The target is a TetR/AcrR family transcriptional regulator from Mycobacteriales.

Target sequence: MNLRSATETRRNRRKARTAGAILEAAERLFLTRGYHATTVEQLAEEADVAVGSLYGHFGGKEGIYAALIERALELDQRYCDQGWASGGEDPIGRLVGLADGYLRFASENVGYFRIFRFPPPDAPTDGPVGSAAERVTERIRSETERMAGAIAEAIEARVMRDVDPRRAAVFLWAAWDGVIAAHLLPGNMGLTELEFEQVLSLGRQVLTLGLLDPQGGVE

Starting minibinder sequence: GVRERLRRNKERMSELSVEEVIAIVREAFKSPDRDDRVAAVDFAFDYRRRLNAPFSSEFYLELGRALE

The predicted pose of the binder on its target:
Amino acid sequence: MNLRSATETRRNRRKARTAGAILEAAERLFLTRGYHATTVEQLAEEADVAVGSLYGHFGGKEGIYAALIERALELDQRYCDQGWASGGEDPIGRLVGLADGYLRFASENVGYFRIFRFPPPDAPTDGPVGSAAERVTERIRSETERMAGAIAEAIEARVMRDVDPRRAAVFLWAAWDGVIAAHLLPGNMGLTELEFEQVLSLGRQVLTLGLLDPQGGVE
Amino acid sequence: GVRERLRRNKERMSELSVEEVIAIVREAFKSPDRDDRVAAVDFAFDYRRRLNAPFSSEFYLELGRALE
């Protein structure tokens, strides 16, 4: 049993490397050529794998694209959950940590950020791709819900002004996401690095000066 | 000036404790120039992001007050 177990472990590592190579190729080709213009043959060539191996791993182009969405979702979750946790017990700290985590996700994984937020317009909207895309929508909803919870906690503690927690959460998430896209996606607004930093600075002023209660913590 | 001192401390952020960052920021808050105080707030957030610093709500409130 130990020999079969060791052999199985080596095969699993090789299979994971092959799947990773296919996903890396798919990220490049789907984002540059579009969904329909990219063929399984092009994907296999770019990944340096046999076409049959690609079908074995993913079942075809639709399965590959669904797996890209699932990977983007996994990355978003990992970075954002770590960011949220890094804020500790403080509700403002959690909101700031989440913002930092999302920025890291996007900055370190620009292709997956595009897949997460701005998929190719010709991508499928049903089947396994549609199911994966629905999970992205639910992830964003869940994220704004926990932000609203932290905002409500900060309002109860008299640290934040009495605003609608859900509206504030949606605004903050959308504004942060939009500023990141304006910098990372040149076809959007094409912000320079300096302009990006200046807009982020304004966002921090909106939070600290605009939303936090200046009388908070005095007592 | 204040922004130049903040820039120099930014280059060595990994060497700074939370207490040292708070002290640096509070000193910058004494400036009558709002741009200096904005730079200090940005410094605190940059430290938070780079080092996962767990600032308190009281400190975040202090950041907001410095910009009024």

Every structure and binding effect described here is a computational prediction, not a measurement.

Does mutating the binder to L61->R/G64->R/E68->S affect how it binds the target?

Result: It seems to: predicted binding weakens, so the starting design remains the template, the best design to date. In binder helix 4, R61 loses leucine's contact with target L212. R64 hydrogen-bonds to the target backbone at L209 and L212 but sits near the like-charged R161, and S68 only grazes L209. Binder R65 also loses its hydrogen bonds to target P214 and G216. No single mutation can be blamed.

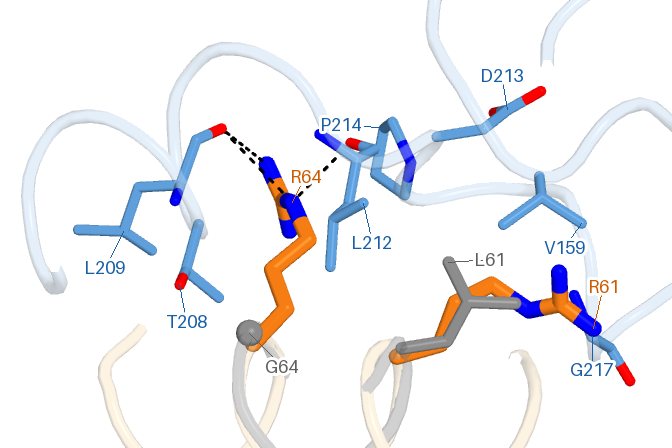
L61->R/G64->R near target V159, L209 and L212, with old side chains gray, new ones orange and target residues blue. Only one of the repeated predictions is pictured each time, with dashes for its possible hydrogen bonds; the description keeps to bonds found in a majority of the models.

What does R34->Q/R48->K/Y60->N do to complex formation?

Result: Complex formation is predicted to be strongly disfavoured, with no reliable placement of the mutant. In the template, R34 hydrogen-bonds to target Q205, R48 hydrogen-bonds to S86 and forms a salt bridge with D100, and Y60 lies against I92, G93 and V96. Any of these could be the costly loss.

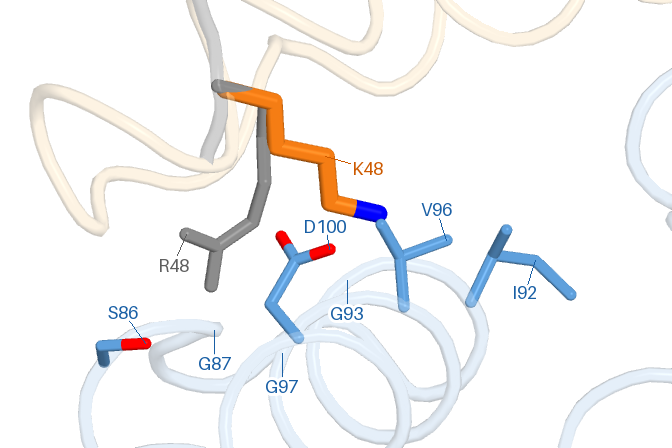
R48->K, laid onto the template's pose, near target S86, V96 and D100.

True or false: R48->K/R49->L/F55->M would boost affinity for the target?

Result: False; predicted affinity drops sharply, and no dependable complex emerges. Lysine keeps the charge of R48 but lacks the branched tip that may let it engage both target S86 and D100. R49 rests against target D100, while the loop residue F55 hardly reaches D90. Their separate effects are unknown.

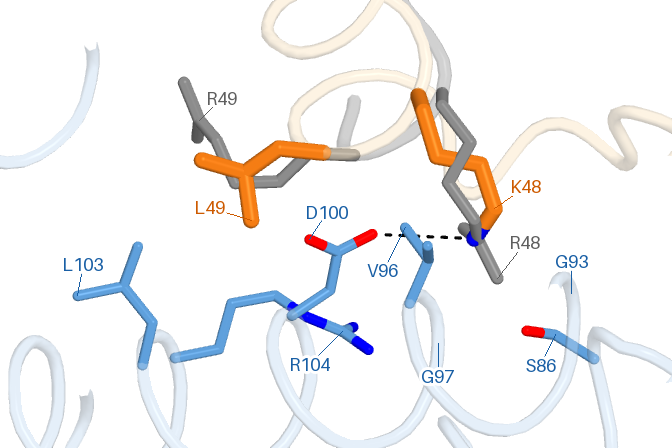
R48->K/R49->L near target S86, D100 and R104.

In which direction does L61->Q push binding?

Result: Downward, in the prediction. Leucine nestles among target V159, L212 and G216. Glutamine keeps V159 and hydrogen-bonds to the D213 backbone, but gives up the other contacts, and binder R65 loses its bond to G216. A new polar bond apparently cannot make up for the hydrophobic fit.

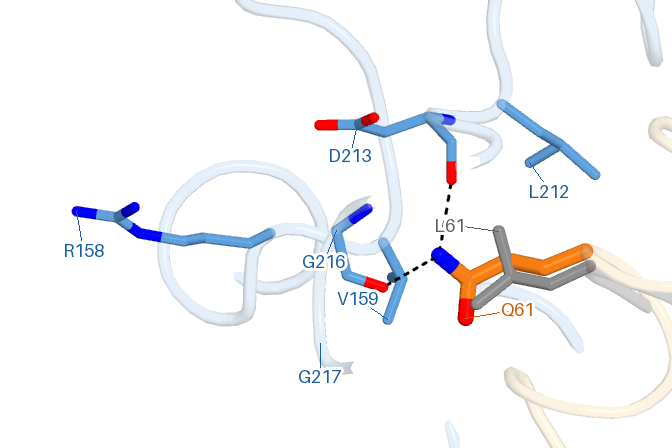
L61->Q near target V159, L212 and D213.

Does L61->R on its own affect binding?

Result: It seems to: modelled binding weakens. Arginine touches target V159 and D213 but leaves L212 and G216. Binder R65 again loses its bond to G216, and E68 slips off target L209. As with glutamine, a polar side chain seems ill suited to this mostly nonpolar patch.

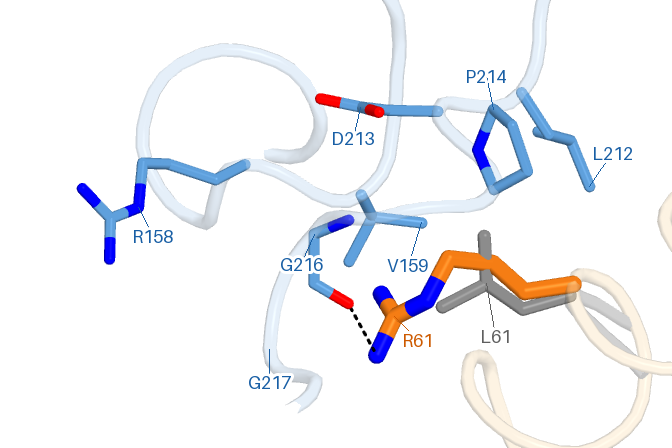
L61->R near target V159, L212 and D213.

How does complex formation respond to D42->S/N52->L/E68->L?

Result: It is predicted to be heavily disfavoured, and the mutant's position is uncertain. D42, in helix 3, hydrogen-bonds to target S201 and pairs with R204, and serine cannot supply that charge. The loop residues N52 and E68 touch target S86 and L209, respectively. Which substitution matters most is unresolved.

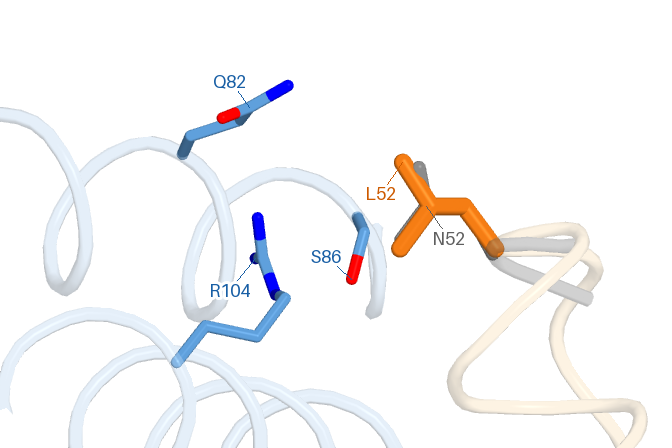
N52->L near target Q82, S86 and R104.

True or false: L61->I/R65->N/L67->F would raise affinity?

Result: False; computed affinity goes down. I61 keeps leucine's contacts and adds target P214 and G217, while F67 adds L209 to its contact with Q205. N65 touches P214 but lacks arginine's hydrogen bonds to the P214 and G216 backbone. That loss may outweigh the extra packing, though the mutations are not separated.

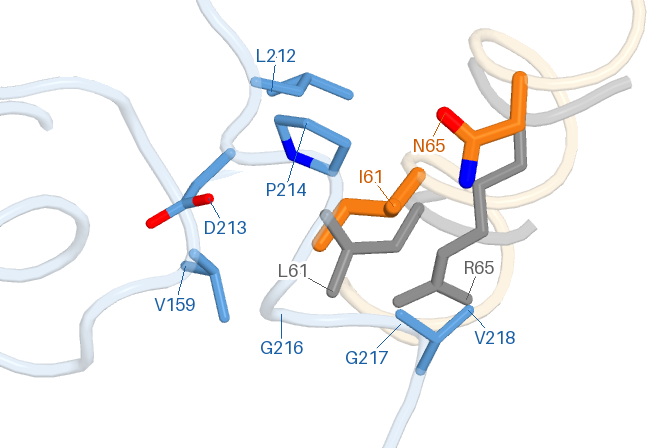
L61->I/R65->N near target L212, P214 and G216.

Which way does R65->K move binding?

Result: Steeply downward, by prediction, leaving no trustworthy binding arrangement. Charge is conserved, so arginine's reach and forked hydrogen-bonding group probably matter at target P214 and G216. The contacts do not explain the size of the drop, since earlier mutants lose these bonds at less cost.

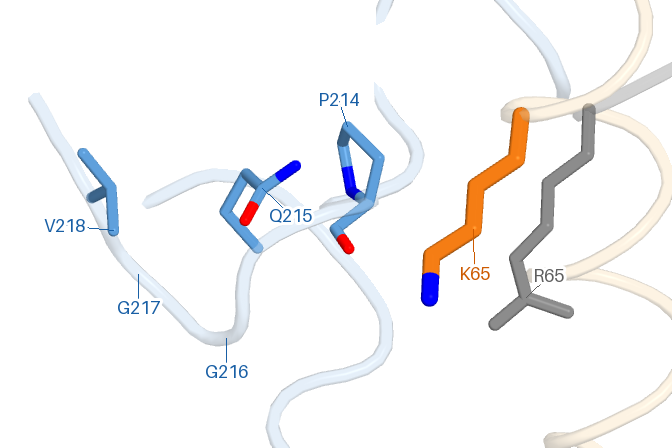
R65->K near target P214, Q215 and G216.

Does R49->Y change how the binder binds?

Result: It seems to: predicted binding improves, and this mutant becomes the template. In helix 3, R49 touches target D100 and hydrogen-bonds through its backbone to R104, but lies near the like-charged R204. Tyrosine keeps those contacts and also lies against L103 and R104. Broader packing and relief of repulsion plausibly explain the gain, despite binder D42 fitting less closely against target S201.

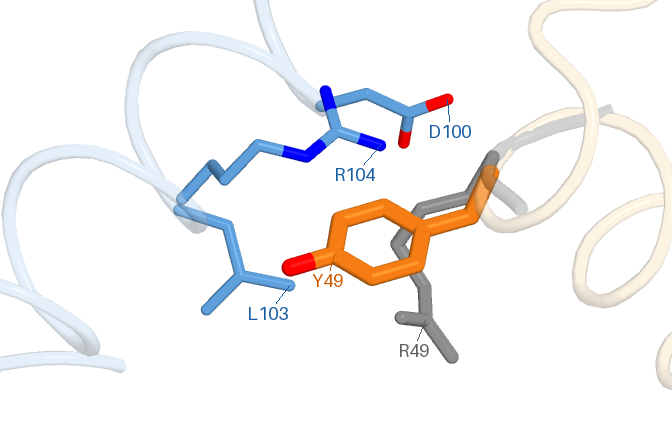
R49->Y near target D100, L103 and R104.

What is the effect of S57->N on complex formation?

Result: It is predicted to leave complex formation essentially unaffected, so the mutation is not kept. In helix 4, asparagine trades serine's side-chain hydrogen bond to target D90 for one to the I92 backbone, and settles against D90, P91 and I92. Binder D42 also regains its fit against target S201 and its salt bridge with R204. These added contacts bring no clear benefit.

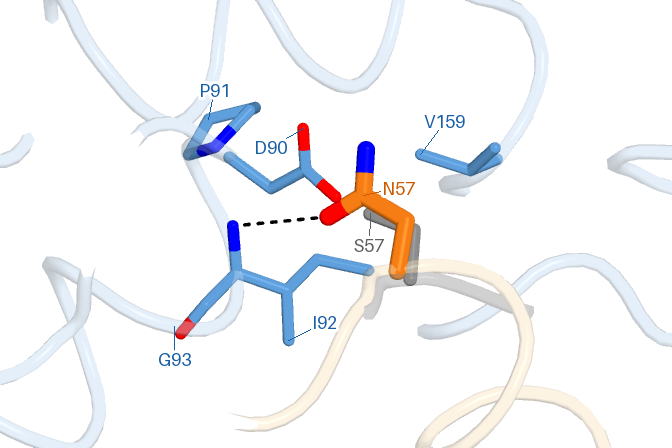
S57->N near target D90, P91 and I92.

True or false: D42->N/R48->Y/F55->W would increase affinity?

Result: False; modelled affinity falls a long way, and the complex cannot be placed with confidence. N42 removes a negative charge beside target S201, and W55 enlarges a residue that only skims D90. Y48 cannot reproduce arginine's salt bridge with target D100, a plausible but unisolated cause.

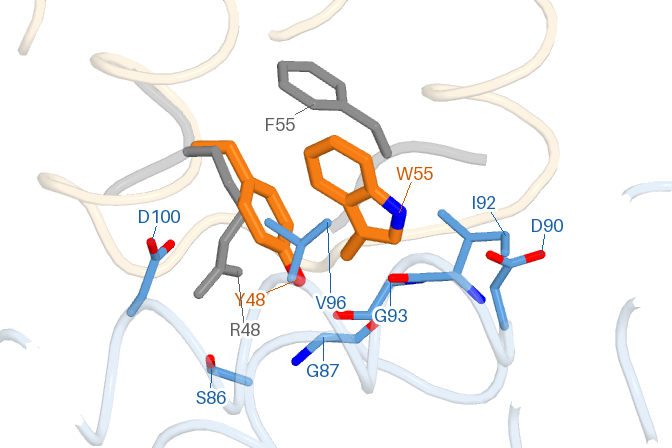
R48->Y/F55->W, laid onto the template's pose, near target S86, D90 and D100.

In which direction does R34->P shift binding?

Result: Downward, according to the model. In this template R34 only brushes target Q205 and L209, and proline makes no lasting contact. Binder R48, farther along helix 3, also loses touch with target V96. Proline's rigid backbone may disturb how the helix sits.

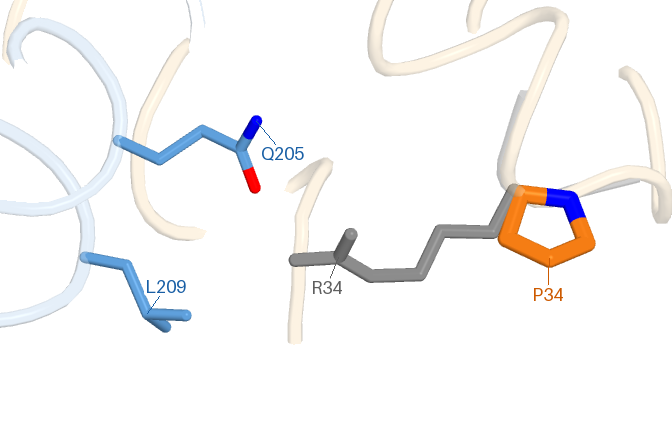
R34->P near target Q205 and L209.

Does R48->S/Y49->D/L61->W alter binding?

Result: It seems to: predicted binding weakens greatly, with no credible docked arrangement. Serine is likely too short for arginine's bonds to target S86 and D100. Aspartate replaces the ring lying against target L103 and R104, and tryptophan may crowd the space by V159 and L212. Each could contribute.

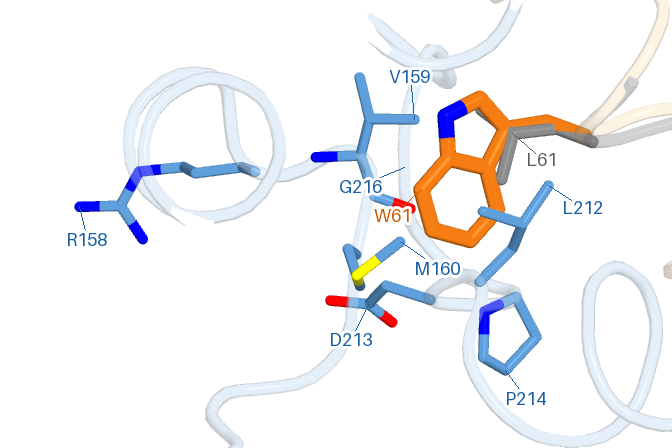
L61->W, laid onto the template's pose, near target V159, L212 and G216.

What happens to complex formation with S57->N/A66->G/E68->S?

Result: Complex formation is predicted to be favoured, and all three mutations enter the template. N57 again fits against target D90, P91 and I92 and hydrogen-bonds to the I92 backbone. Position 66 has no persistent target contact as alanine or glycine, and S68 has less contact with target L209 than glutamate does. S57->N alone is neutral, so the gain seems to need one or both of the other mutations, but the contacts do not show why.

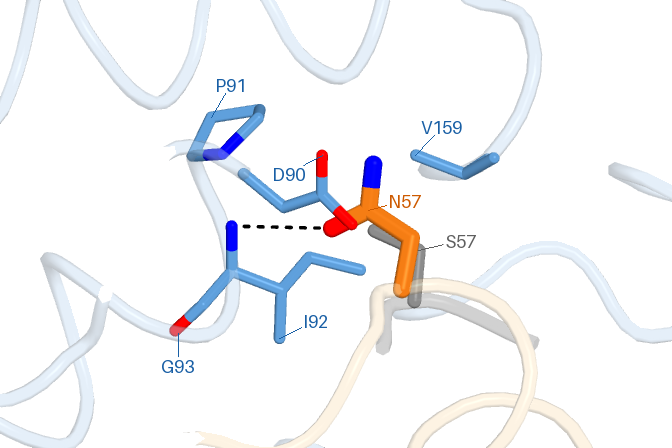
S57->N near target D90, I92 and V159.

True or false: R50->K/Y60->W/L67->K would strengthen affinity?

Result: False; expected affinity plummets, and the mutant finds no convincing position. R50 scarcely meets target R104. Y60 fits against target I92, G93 and V96, where tryptophan may be too bulky, and K67 brings charge to a spot where leucine touches Q205 and L209. The cause is not isolated.

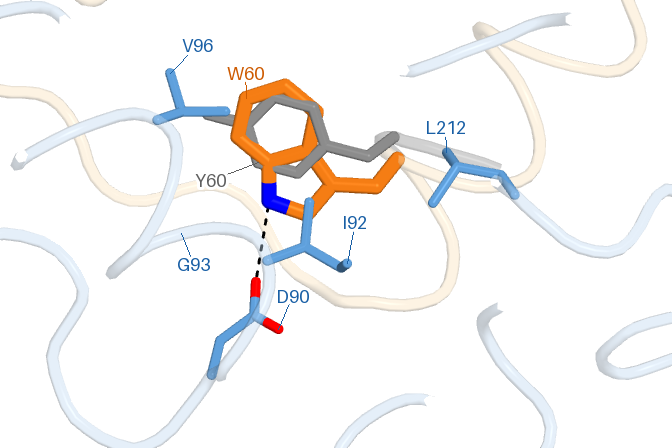
Y60->W near target I92, G93 and V96.

Which way does Y49->D push binding?

Result: Far downward, in the calculation, and no reliable complex forms. Aspartate removes the ring that covers target D100, L103 and R104, and would put a negative charge beside D100. Lost packing and repulsion probably combine, which fits arginine being tolerated here and tyrosine doing better.

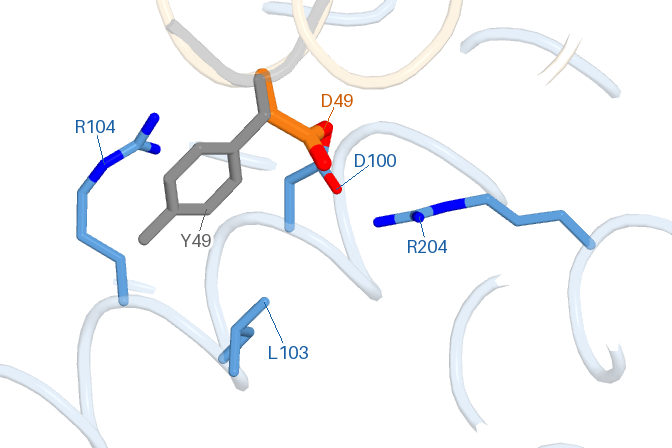
Y49->D, laid onto the template's pose, near target D100, L103 and R104.

The best design overall carries R49->Y/S57->N/A66->G/E68->S. It has a confidently modelled interface and is predicted to bind far better than the starting design.

Final sequence: GVRERLRRNKERMSELSVEEVIAIVREAFKSPDRDDRVAAVDFAFDYRYRLNAPFSNEFYLELGRGLS

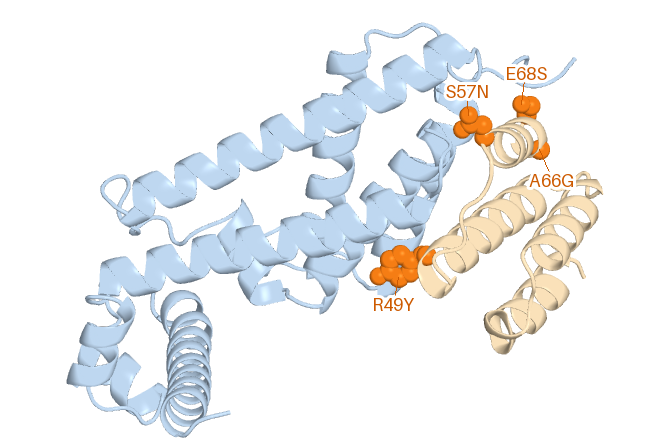
The final complex, with the target pale blue, the binder pale orange and the side chains that differ from the start as orange spheres.

For this target, the predictions favour an interface carried by binder helices 3 and 4. The clearest evidence comes from single mutations: tyrosine at 49 against target D100, L103 and R104, leucine at 61 against V159 and L212, and arginine at 65 reaching the backbone of P214 and G216. Arginine is also preferred to proline at 34, near target Q205.

The predictions also favour keeping R48 for target S86 and D100, Y60 for I92, G93 and V96, D42 for S201, and L67 for Q205 and L209, although these are only changed alongside other mutations. Binder V38 and F45, never varied, provide nonpolar contact with target Q205 and with V96, R204 and T208, respectively. N57 against the target's D90 loop shows a benefit only in company with G66 and S68.

The predictions argue against aspartate at 49, polar or charged side chains at 61, lysine in place of R65 and proline at 34. On this surface, neither conserving a charge nor adding contacts is enough to ensure good predicted binding.